The target is the chemotaxis protein CheW from Moorena, or possibly one domain of it.

Target sequence: MKNNLIYSQLNDTHLSPNHKATSFLKLVVFRIDSINFAFPIECVNKVINYTTVYSSGLNDIGIAHIDDHEIPIIDLHRRLFKSSKISTSNPARFLLIAQNTMGEGFGIPVLKTPNLIEVSVSDIRTLPESFRQADTLGIASHVAVIPQENLSLTVFLLDVNQLLPWVSQSAKRG

Starting minibinder: SLKLKTKAEALAMAEKLRPMLNEKLRLFRKVKNSGSGKNKEAYMVEIQKKIPDFYDDLDDLEDAAIAFQDEEVIDAYKAII

Computed backbone of the complex, before any changes:
Amino acid sequence: MKNNLIYSQLNDTHLSPNHKATSFLKLVVFRIDSINFAFPIECVNKVINYTTVYSSGLNDIGIAHIDDHEIPIIDLHRRLFKSSKISTSNPARFLLIAQNTMGEGFGIPVLKTPNLIEVSVSDIRTLPESFRQADTLGIASHVAVIPQENLSLTVFLLDVNQLLPWVSQSAKRG
Amino acid sequence: SLKLKTKAEALAMAEKLRPMLNEKLRLFRKVKNSGSGKNKEAYMVEIQKKIPDFYDDLDDLEDAAIAFQDEEVIDAYKAII
Repeated sequence: MKNNLIYSQLNDTHLSPNHKATSFLKLVVFRIDSINFAFPIECVNKVINYTTVYSSGLNDIGIAHIDDHEIPIIDLHRRLFKSSKISTSNPARFLLIAQNTMGEGFGIPVLKTPNLIEVSVSDIRTLPESFRQADTLGIASHVAVIPQENLSLTVFLLDVNQLLPWVSQSAKRG
Repeated sequence: SLKLKTKAEALAMAEKLRPMLNEKLRLFRKVKNSGSGKNKEAYMVEIQKKIPDFYDDLDDLEDAAIAFQDEEVIDAYKAII
């Protein structure tokens, strides 16, 4: 619920690029290979050391036991690119623990600790519908172009409700 | 500052930006048919590289739409966003 309100507010600002340039959002930014992704910090519970991930029977989802709970672990590289980069020679170091708008937790393996970056809301844009129709970008809702030293960092803002398939289907059964 | 100084320049920019969206869909279909994870990653890298210029160009078009108050330019801008 609260995370969905944040995304809704971002959509409103992109209809008027000139408004509220002083509004800021903190993004937890991480990389999958060479692609930058983020969640709003309000969606992120914590970053922990990688732990044993057990098979769920699904190709890109595993299960980890964290704080006496079973948390689904989403291999985002496999979800996006149909191969995993987590191996003995390139092991994941951390799990980014986040939650959807219904409060259900999930983890994403990452090779490096995520960065916290403050971004002006005016630098966050809704992805055009044609970009979102591509399977690879279908889980992203927005993009941020963040000024860094001499370069711009392009970051895809993930939709927390598109990562756990059973949540969306449960909500639609009514 | 206003980078697109005429209606013709603004409409030419809109025509530049519209195929960018369609070209991305065409390349995605080609990549999806190959089944290669490396091809999908290369596609994402190209999109990530082009997004800053795309939004810079879109901002120039928006500035022209605001400055000219021309219905055709405004409609062209709205068709992209």

The site mixes hydrophobic target residues, including Phe81, Phe131, Val143 and Phe156, with charged ones such as Asp33, Arg125 and Asp135. The 81-residue binder meets it with two helices. All structures here are predictions, and every effect on binding is computed from them rather than measured.

## Step 1

What does F28K/N33R/E62D do? The combination is computed to be favorable and becomes the working design. In the binder's first helix, Phe28 lay against target Ala134 and Asp135; Lys28 keeps Ala134 and hydrogen-bonds to the target's Gln133 backbone. That bond may help, but the substitutions are not separated. Binder positions 33 and 62 make no lasting contact before or after.

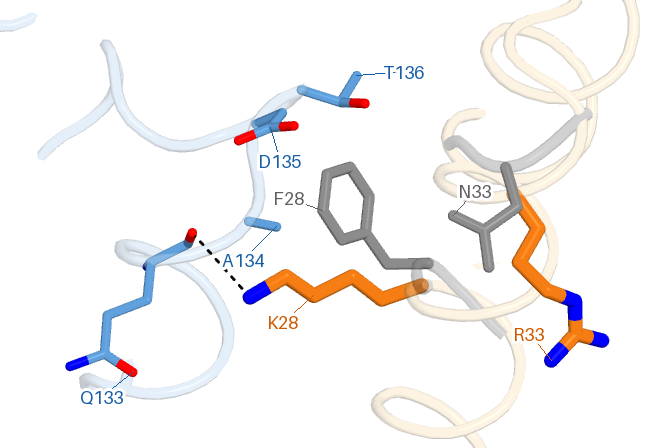
F28K/N33R (old side chains gray, new ones orange) with target Gln133, Ala134, Asp135 and Thr136 (blue). Dashes in these pictures mark polar contacts in a single prediction; the text counts only contacts that most of the models share.

## Step 2

How does K24Y/E41Q/F54M fare? Predicted affinity is much lower, and the variant is dropped. Binder Lys24 rested on target Phe131, Glu41 on target Asp33 and Phe81, and Phe54 grazed target Pro128. The variant cannot be placed reliably, so contacts offer no explanation.

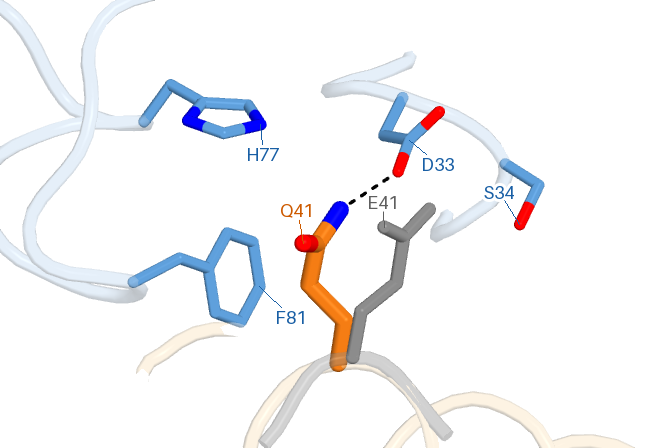
E41Q with target Asp33, Ser34, His77 and Phe81.

## Step 3

What comes of K24L/I81R? Predicted affinity is much higher, and both substitutions are kept. Binder Leu24 sits on target Phe131 as lysine did, and neighboring binder Leu25 now reaches that ring too. Arg81, at the binder's end, only brushes the target, like the isoleucine before it. An uncharged, hydrophobic cover for Phe131 is a plausible, though unisolated, cause.

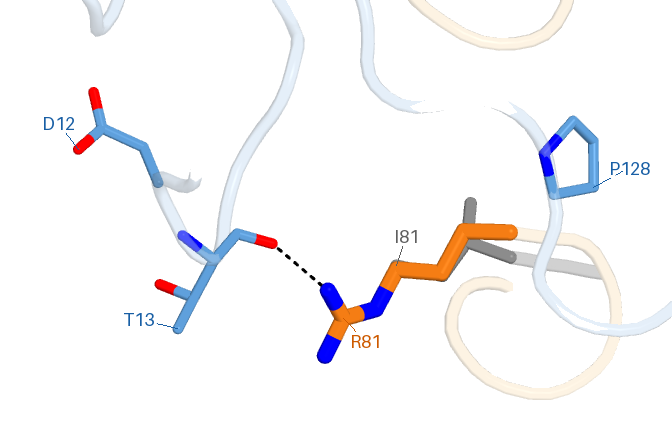
I81R with target Asp12, Thr13 and Pro128.

## Step 4

What about L25A/I47F/I51L? This set is computed to be strongly unfavorable and is discarded. Binder Ala25 loses leucine's packing against target Ser130 and Phe131. In the second helix, Phe47 adds target Leu137 and Phe156 to its Phe131 contact, while Leu51 trades target Val143 for Phe156. The extra bulk may not make up for the shortened side chain.

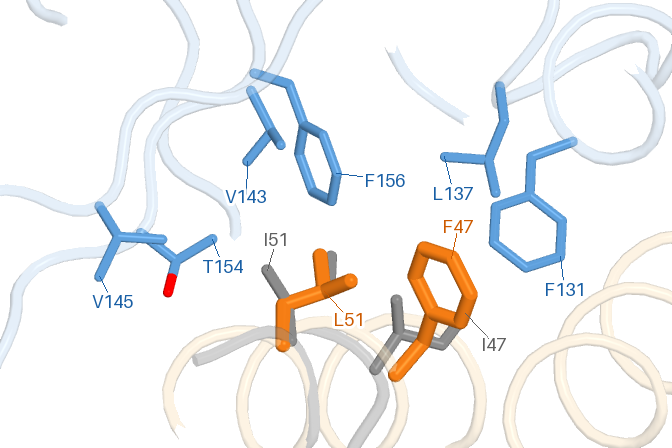
I51L/I47F with target Phe131, Leu137, Val143, Val145, Thr154 and Phe156.

## Step 5

Where does L25F/V45S/I47N lead? Predicted affinity falls sharply, so the working design stands. Binder Leu25 and Ile47 both met target Phe131, and Val45 skimmed target Ser34 and Ile35. No dependable pose emerges, leaving it a guess that the altered shape and added polarity spoil the fit.

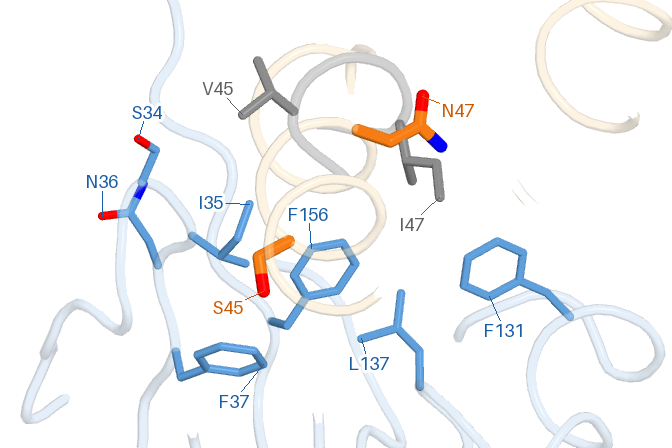
I47N/V45S, laid onto the earlier pose, with target residues including Ile35, Phe131 and Phe156.

## Step 6

What is the effect of K32L alone? Predicted affinity is about the same, and the substitution is not adopted. In the first helix, binder Lys32 formed a salt bridge with target Asp135; leucine keeps the packing without the charge. That bridge appears dispensable.

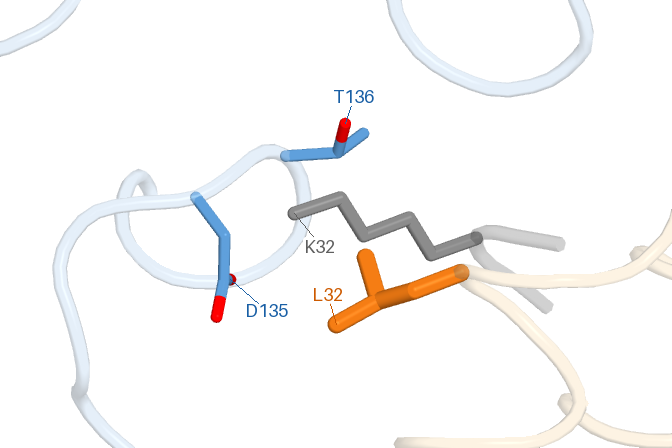
K32L with target Asp135 and Thr136.

## Step 7

And K32L/K40R/Q48E? Together they are computed to be favorable, and all carry forward. Binder Leu32 touches target Asp135 and Leu137. Binder Arg40 keeps target Phe81 and swaps a like-charged neighbor, target Lys82, for a salt bridge with target Asp33. Binder Glu48 gives up glutamine's hydrogen bonds to target Ser34, Asn36 and Thr154, merely resting on Thr154. Better charge pairing may explain the gain, though Arg40 is not tested alone.

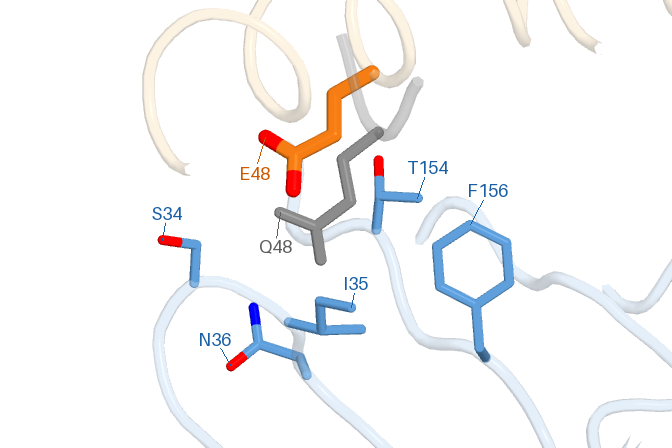
Q48E with target Ser34, Ile35, Asn36, Thr154 and Phe156.

## Step 8

How does E48N compare? It is computed to be roughly neutral, so Glu48 stays. Binder Asn48 hydrogen-bonds to target Thr154, where glutamate only packed, while binder Met44 loses target Phe156. Position 48 seems to tolerate different polar side chains.

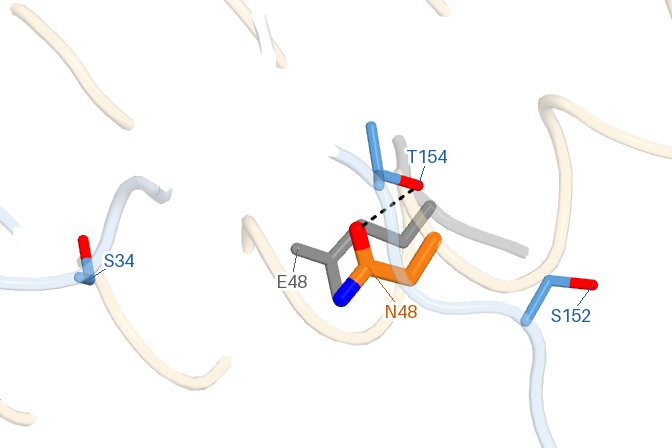
E48N with target Ser34, Ser152 and Thr154.

## Step 9

What happens with L21I/L25I/L32N? Predicted affinity is far lower, and the set is rejected. The pose shifts: binder Ile21 retains target Pro128, but Ile25 loses target Phe131, and Asn32 exchanges packing on target Asp135 and Leu137 for hydrogen bonds to Thr136. Binder Arg40 also loses its salt bridge. Isoleucine branches nearer the backbone than leucine and may reach Phe131 less easily.

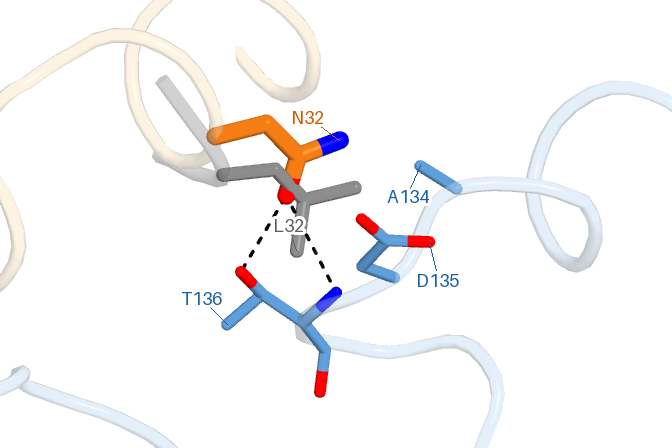
L32N, with the old binder laid onto the new pose, beside target Ala134, Asp135 and Thr136.

## Step 10

What does L32M/Y55K/R81D bring? It is computed to be unfavorable and is set aside. Binder Met32 touches target Phe81 and Leu137, and Asp81 gains a salt bridge to target Arg125. Binder Tyr55 lay against target Arg125 and Val143 and hydrogen-bonded to the Thr126 backbone. Lys55 bonds to the target's Ser122 backbone instead and puts a positive charge beside Arg125, probably a poorer partner than an aromatic ring.

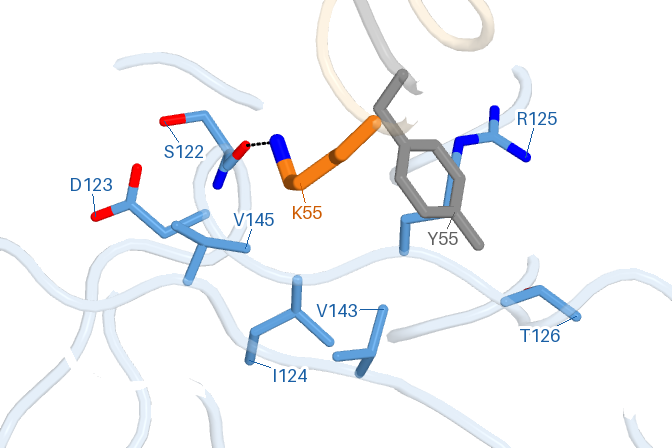
Y55K with target residues including Ser122, Arg125, Thr126 and Val143.

## Step 11

How does I47L/I51R turn out? The pair is computed to be highly unfavorable and is not kept. Binder Ile47 grazed target Phe156, and Ile51 sat on target Val143. The binder now docks differently, with both new residues against target Trp166 and Arg51 paired with target Glu104. A long, charged side chain may be unwelcome on the original hydrophobic strand surface.

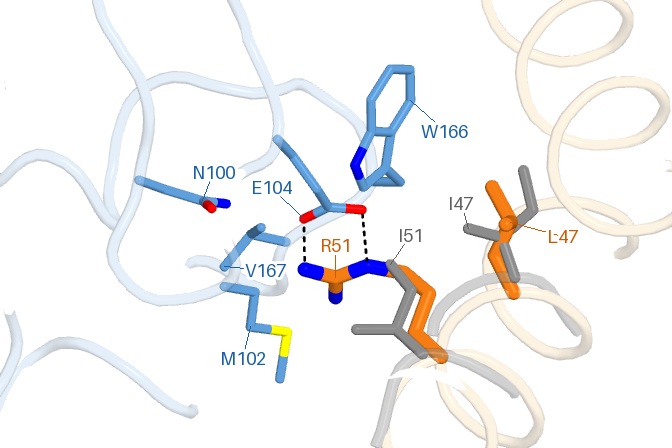
I51R/I47L, with the old binder laid onto the new pose, near target residues including Glu104 and Trp166.

## Step 12

What does E41Y do on its own? Predicted affinity drops steeply, and Glu41 remains. In the second helix, binder Glu41 touched target Ser34; tyrosine hydrogen-bonds to it and spreads over target Asp33, Ile35 and Phe81. However, binder Arg40 loses its bridge to Asp33 and ends up near target Lys82. The ring seems to gain its contacts at its neighbor's expense.

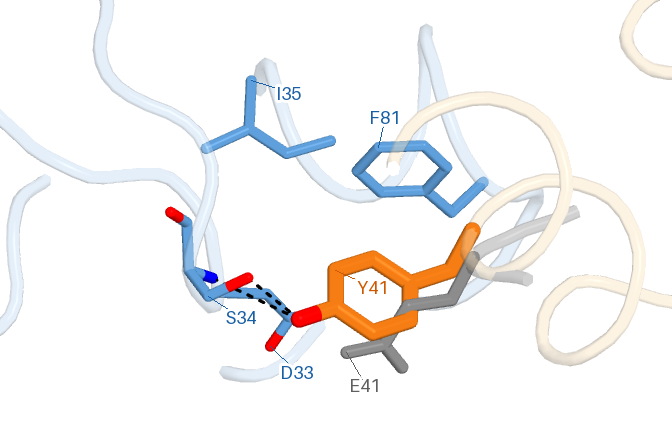
E41Y, with the old binder laid onto the new pose, beside target Asp33, Ser34, Ile35 and Phe81.

## Step 13

What follows from Y55D/D62N? Much lower predicted affinity rules the pair out. Binder Asp55 hardly reaches target Arg125, despite their opposite charges, and loses tyrosine's hold on target Val143 and Thr126. Binder Asn62 lacks the hydrogen bonds that Asp62 has by now formed with target His14 and Ser16. The pose shifts, and binder Asp59 loses its bridge to Arg125. Either substitution could be responsible.

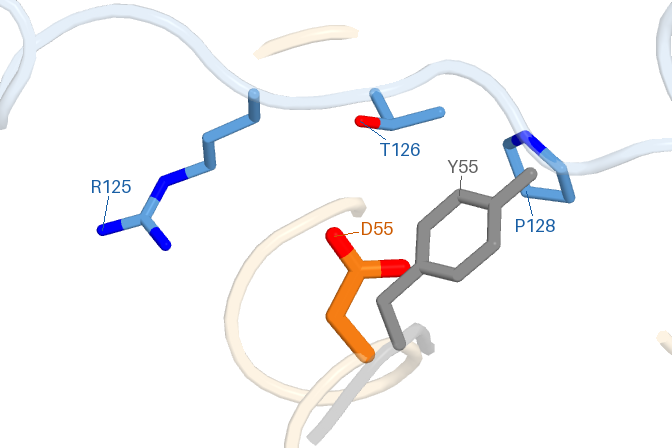
Y55D, with the old binder laid onto the new pose, near target Arg125, Thr126 and Pro128.

## Step 14

What is the result of L25N/I51F/D63E? It is computed to be very unfavorable, leaving the working design unchanged. Binder Leu25 covered target Ser130 and Phe131, Ile51 met target Val143, and Asp63 hydrogen-bonded to target Ser16, Asn18 and His19. With no trustworthy pose for the variant, the cause stays open.

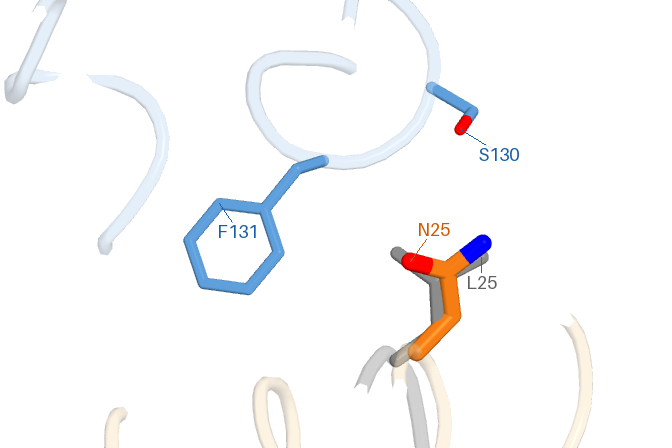
L25N, laid onto the earlier pose, with target Ser130 and Phe131.

## Step 15

How does K28M fare? Predicted affinity is higher, and the substitution is kept. Binder Lys28 had come to lie on target Phe131 and Leu137, with a hydrogen bond to the Phe131 backbone and a salt bridge to target Asp135. Methionine keeps the packing and adds target Thr136, while binder Arg29 takes over the bridge. A flexible, nonpolar chain apparently suits this patch when a neighbor supplies the charge.

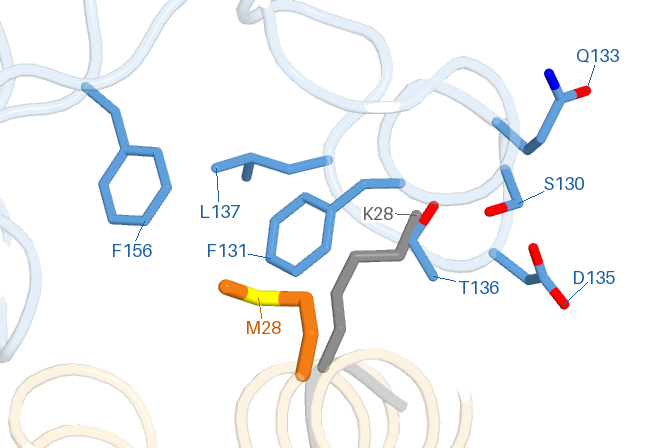
K28M with target residues including Phe131, Asp135, Thr136 and Leu137.

## What CheW asks of a binder

The best design comes from step 15, with a confidently modelled interface and much higher predicted affinity than the start: SLKLKTKAEALAMAEKLRPMLNELLRLMRKVLRSGSGKNREAYMVEIEKKIPDFYDDLDDLDDAAIAFQDEEVIDAYKAIR

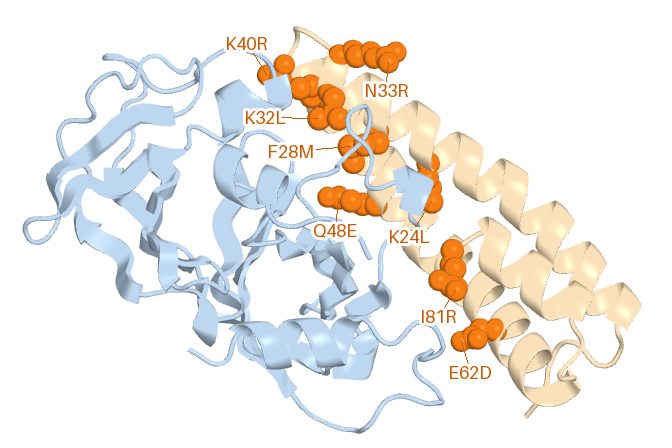
The whole final complex, with the target pale blue, the binder pale orange and side chains that differ from the start as orange spheres.

The predictions favor nonpolar, non-aromatic side chains around target Phe131 and Leu137, supplied by binder Leu24, Leu25 and Met28. They also favor keeping binder Tyr55 against target Arg125 and Val143. Around these contacts, the final model pairs binder Arg29 with target Asp135, Arg40 with target Asp33, and Asp59 with target Arg125, while binder Asp62 and Asp63 hydrogen-bond to the target loop from His14 to His19. Binder position 32 accepts lysine or leucine, and 48 accepts glutamate or asparagine.

The predictions disfavor tyrosine at binder position 41. Every variant replacing binder Leu25, Ile47, Ile51 or Tyr55 also has lower predicted affinity, so these are best left alone, although each was changed only alongside other residues.